Substitutions in a minibinder against an Ammonifex carboxypeptidase regulatory-like domain-containing protein

The starting design is a 71-residue minibinder that lays its second and third helices, and the loop between them, against strands and loops of the target, a carboxypeptidase regulatory-like domain-containing protein from Ammonifex. Every structure and binding effect described here is a computational prediction, not a measurement.

Target (possibly a single domain): MVLWLELTRRKYLLGEAVKTKLLTEAFPFTSVAEGIKVTVSGPSGHTRELDLALYDEQGVVWFLPGETGIYRLRATLLQDGVRYIAWTYLVVEEEREWQERKEESILYITPVFHEGSFLGAPICLRVSLGERPLAGQKCALTLAPWYREKVWQETDEEGRVWLDGRGWCYWEQEEKKLPALSFSPWGGCWLVITDCSLPSGEKVVATCTLNL

Starting design: MKDELRALAAENLERLRANGGSLEVLLESNRDLFDTYDRFEAERGFDRADDAEFFRIMQDFHDEAKAIRAQ

Binder Phe34, Phe55 and His62 gather around target Trp62, while binder Asp38 and Glu41 form salt bridges with target Lys19. Each design modifies the running best, initially the starting design, and substitutions are carried forward only where stated.

1. D35I and Y37D alter helix 2, where Asp35 hydrogen-bonds to target Tyr55 and Tyr37 rests against target Lys19. The predicted interface after these substitutions is far less stable. The binder cannot be placed reliably. Isoleucine cannot keep the hydrogen bond and aspartate lacks the aromatic surface, so either could be responsible.

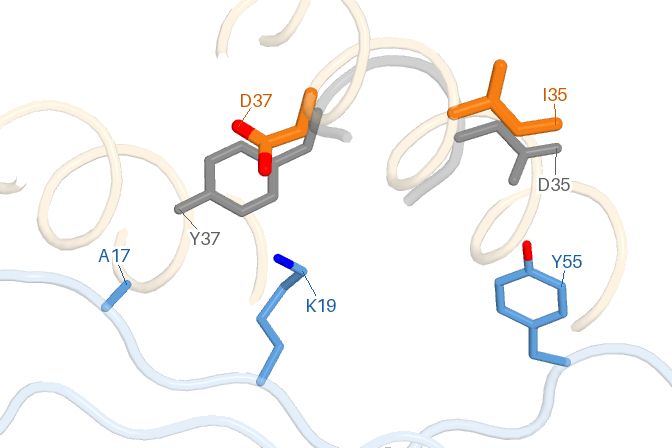
D35I and Y37D, overlaid on the earlier pose near target Ala17, Lys19 and Tyr55, with old side chains gray, new ones orange and target residues blue. Dashes in these pictures mark polar contacts in a single prediction; the discussion ignores those that don't recur across predictions.

2. N30F and D51E replace binder residues that hydrogen-bond to the target backbone, at Leu54 and Ala17 respectively. Against the running best, this variant's predicted binding is much worse. No dependable pose emerges. Phenylalanine lacks the polar group and glutamate may overreach, although their effects are not separated.

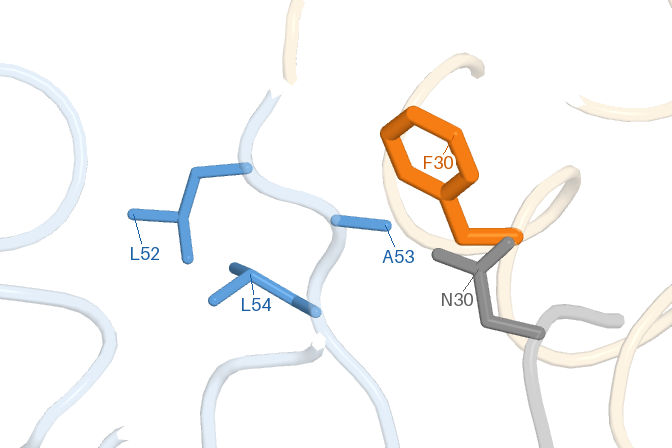
N30F beside target Leu52, Ala53 and Leu54.

3. F46L changes the loop residue covering target Leu13, Gly15 and Glu16, and D63Q removes a negative charge near target Asp51. The modelled affinity trails that of the running best by a wide margin. The binding position becomes uncertain. Losing the ring may outweigh any relief of repulsion, but neither substitution is tested alone.

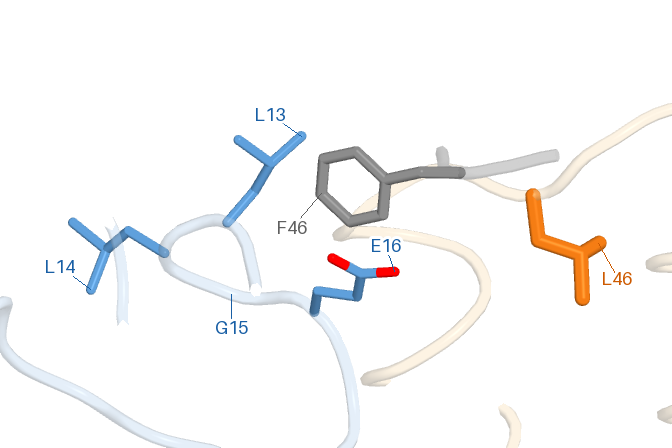
F46L, overlaid on the earlier pose, with target Leu13, Leu14, Gly15 and Glu16.

4. L27I reshapes a helix 2 side chain that touches target Leu54. With this substitution, predicted affinity rises, and the design becomes the running best. Ile27 reaches both Leu54 and Tyr55 of the target. This broader hydrophobic contact may compensate for a lost hydrogen bond between binder Gln59 and target Trp62.

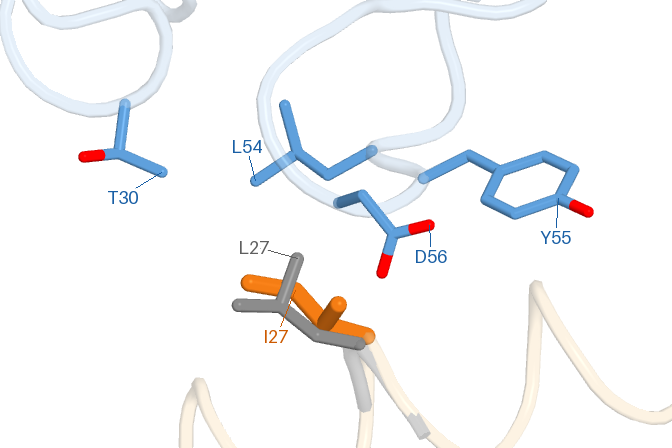
L27I with target Thr30, Leu54, Tyr55 and Asp56.

5. F34M replaces the helix 2 ring seated among target Lys19, Ala53, Tyr55, Val60 and Trp62. The resulting interface is expected to be much less stable. Met34 has no trustworthy placement. A flexible chain probably fills this largely hydrophobic site less well than a broad, rigid ring.

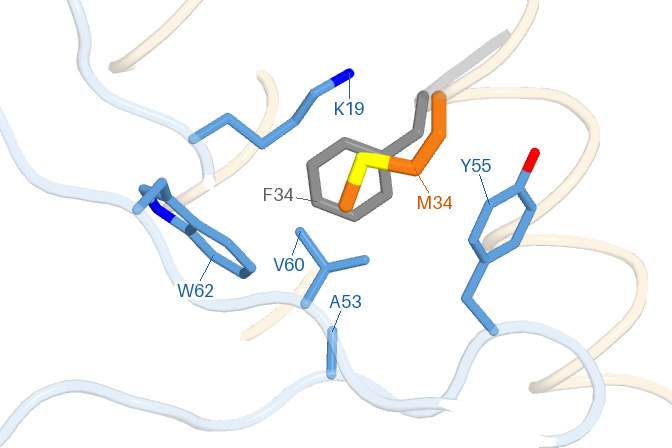
F34M among target Lys19, Ala53, Tyr55, Val60 and Trp62.

6. I27F and N30Y put aromatic rings in helix 2, where Ile27 contacts target Leu54 and Tyr55, and Asn30 hydrogen-bonds to the target Leu54 backbone. Compared with the running best, binding is predicted to be far worse. The complex has no well-defined arrangement. As in design 2, a ring at position 30 may disrupt the backbone bond, though Phe27 could also crowd the site.

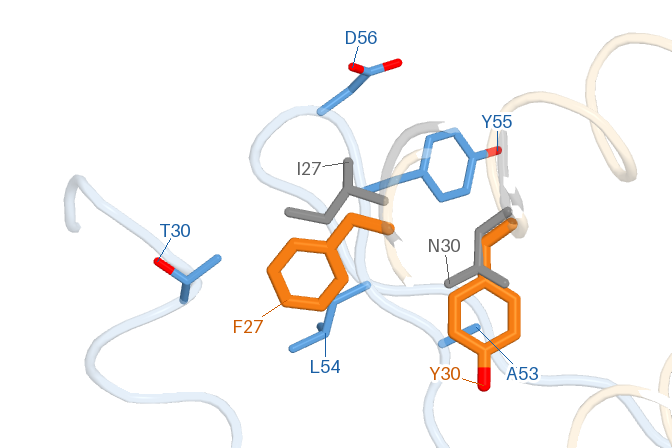
I27F and N30Y near target Thr30, Ala53, Leu54, Tyr55 and Asp56.

7. H62R changes a helix 3 residue lying against target Asp51 and Trp62. Its computed affinity falls far short of that of the running best. No reliable pose supports a salt bridge to target Asp51. The compact histidine ring may fit here better than a long, charged chain.

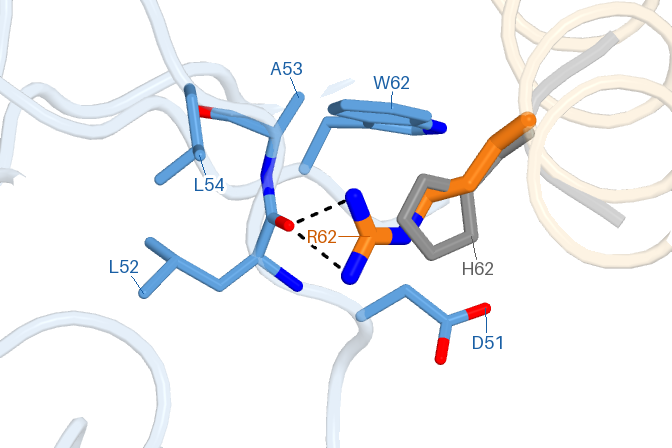
H62R with target Asp51, Leu52, Ala53, Leu54 and Trp62.

8. K2L, near the binder's amino terminus, and R56Q, in helix 3, replace residues with no persistent target contact. Predicted affinity rises, and both are carried forward. Neither new residue engages the target consistently, so contacts do not explain the gain.

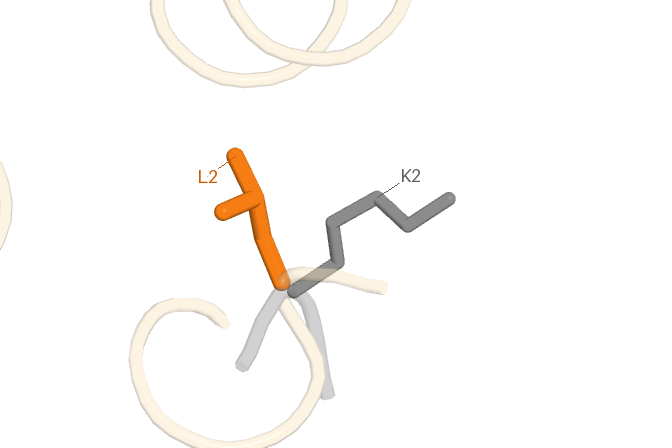
K2L, with no target residue close enough to draw.

9. I27V shortens a side chain that now touches target Leu54, Tyr55 and Asp56. The modelled interface is far less stable. Val27 retains only the Tyr55 contact. Reduced packing may contribute in this particular design, though it need not account for so large a drop.

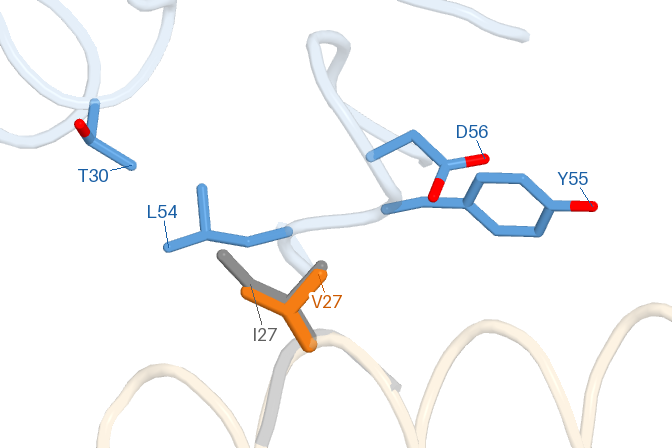
I27V beside target Thr30, Leu54, Tyr55 and Asp56.

10. F34V exchanges the ring contacting target Lys19, Tyr55, Val60 and Trp62 for a small, branched side chain. Its computed binding is judged much worse than that of the running best. The binder cannot be positioned with confidence. Together with F34M, this suggests that hydrophobicity is insufficient without the ring's size and shape.

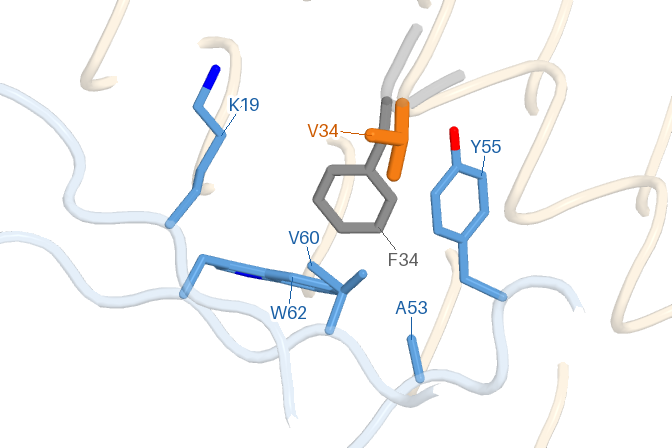
F34V among target Lys19, Ala53, Tyr55, Val60 and Trp62.

11. R31Q and F55P alter both contacting helices. Binder Arg31 leans on target Tyr55 and forms a salt bridge with target Asp56, while binder Phe55 covers target Trp62, Phe63 and Leu64. The predicted affinity trails that of the running best. Gln31 touches both partners without the salt bridge, and Pro55 meets target Ala17 and makes a backbone hydrogen bond to target Trp62. Binder Phe54 loses contact with target Ala17, and binder Glu41 no longer sits near the like-charged target Glu16. Lost charge pairing, lost aromatic packing or helix strain from proline could each contribute.

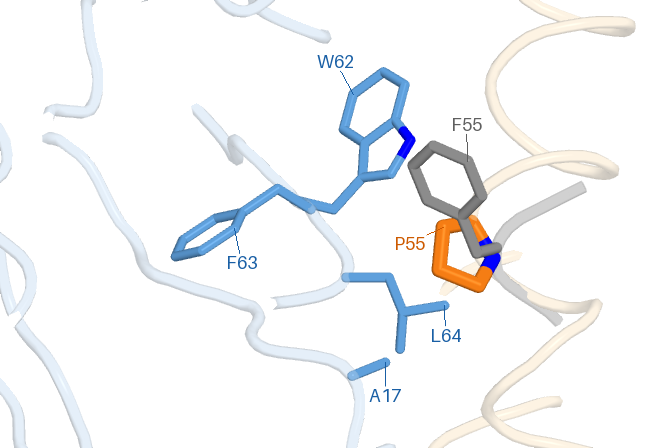
F55P with target Ala17, Trp62, Phe63 and Leu64.

12. R48Q neutralizes a helix 3 residue resting on target Gly15. With this change, expected affinity falls sharply. Gln48 keeps that contact, but binder Ile27 loses target Tyr55. Arginine's charge may matter near target Glu16, although no salt bridge is seen and the contacts explain little.

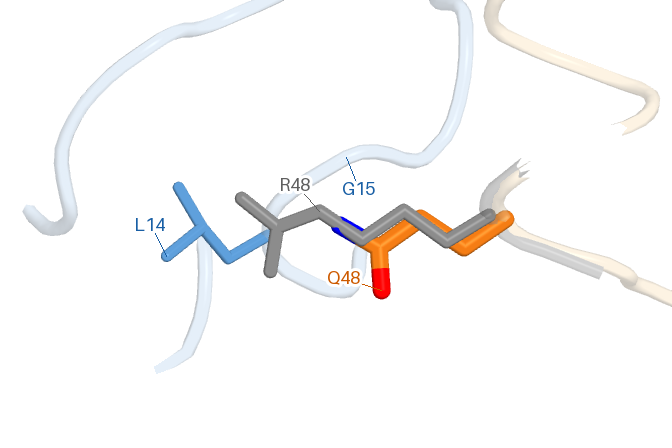
R48Q beside target Leu14 and Gly15.

13. R48Y replaces the same arginine at target Gly15 with an aromatic residue. The interface is predicted to be much less stable. Tyr48 shifts to target Leu13. Binder Gln59 regains its hydrogen bond to target Trp62, but binder Ile27 and Met58 lose target Tyr55 and Trp62, respectively. Both replacements suggest that arginine's charge or reach helps seat the binder.

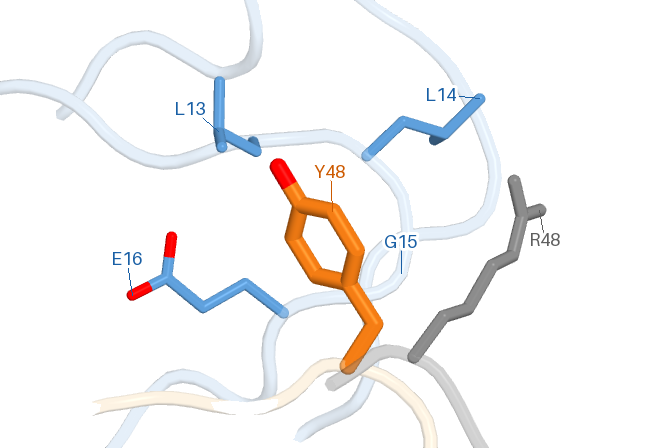
R48Y near target Leu13, Leu14, Gly15 and Glu16.

14. F40Y adds a hydroxyl to a helix 2 residue without lasting target contact. Against the running best, its predicted binding is better, and the substitution is kept. Tyr40 likewise has no regular partner on the target, leaving the improvement unexplained by contacts.

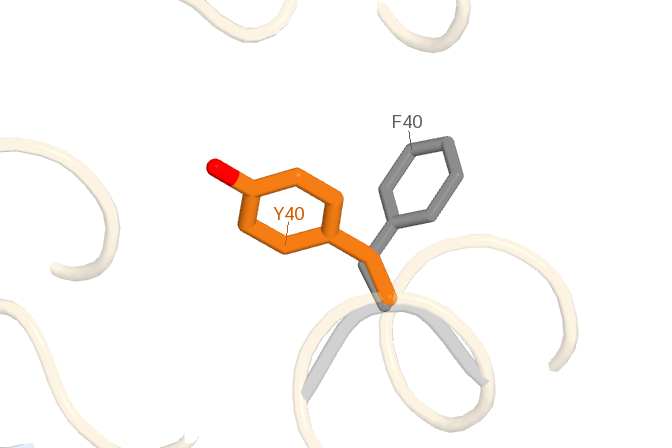
F40Y, with no target residue near enough to show.

15. I27V is tried again, now alongside Tyr40, with binder Ile27 touching target Leu54 and Tyr55. The computed affinity roughly equals that of the running best, which retains isoleucine. Val27 contacts target Tyr55 and Asp56, and binder Asn30 gains packing against target Leu54. This compensation may explain the contrast with design 9.

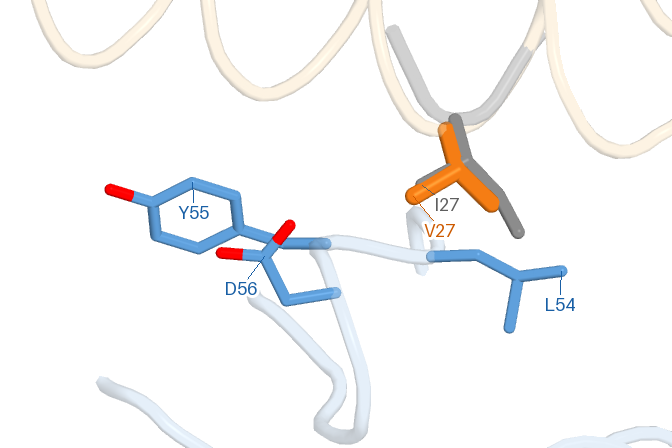
I27V with target Leu54, Tyr55 and Asp56.

The best overall is design 14, carrying K2L, L27I, F40Y and R56Q. Its predicted binding is far better than that of the starting design, and its interface is modelled with confidence.

Final design: MLDELRALAAENLERLRANGGSLEVLIESNRDLFDTYDRYEAERGFDRADDAEFFQIMQDFHDEAKAIRAQ

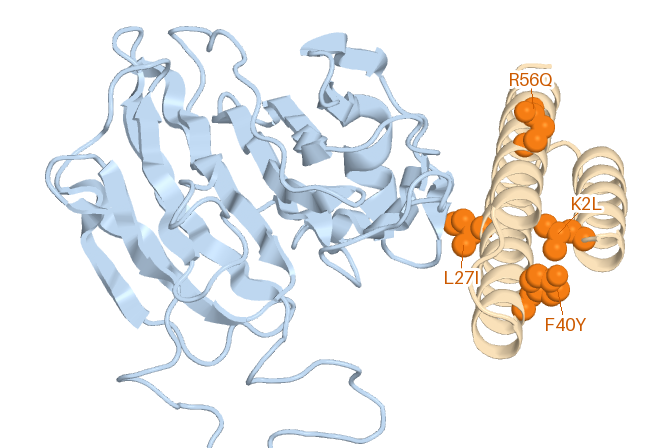
The final complex, with the target pale blue, the binder pale orange and side chains differing from the start as orange spheres.

The predictions favor rings around target Trp62: binder Phe34 and His62 and, on less direct evidence, Phe55. At target Leu54 and Tyr55 they favor isoleucine at binder position 27, with valine tolerated in only one of two backgrounds. Beside the target loop at Gly15, they favor binder Arg48 and possibly Phe46.

Polar contacts complete the modelled interface. Binder Asn30 and Asp51 hydrogen-bond to the target backbone, binder Asp35 to target Tyr55, and binder Arg31 pairs with target Asp56, although each was changed only alongside another residue. The salt bridges from binder Asp38 and Glu41 to target Lys19 remain untested. The predictions argue against trading interface rings for aliphatic or flexible chains, neutralizing position 48 and, more tentatively, placing bulky rings at position 30. They also favor Tyr40 and the Leu2 and Gln56 pair, indicating that binder residues without steady target contact can matter.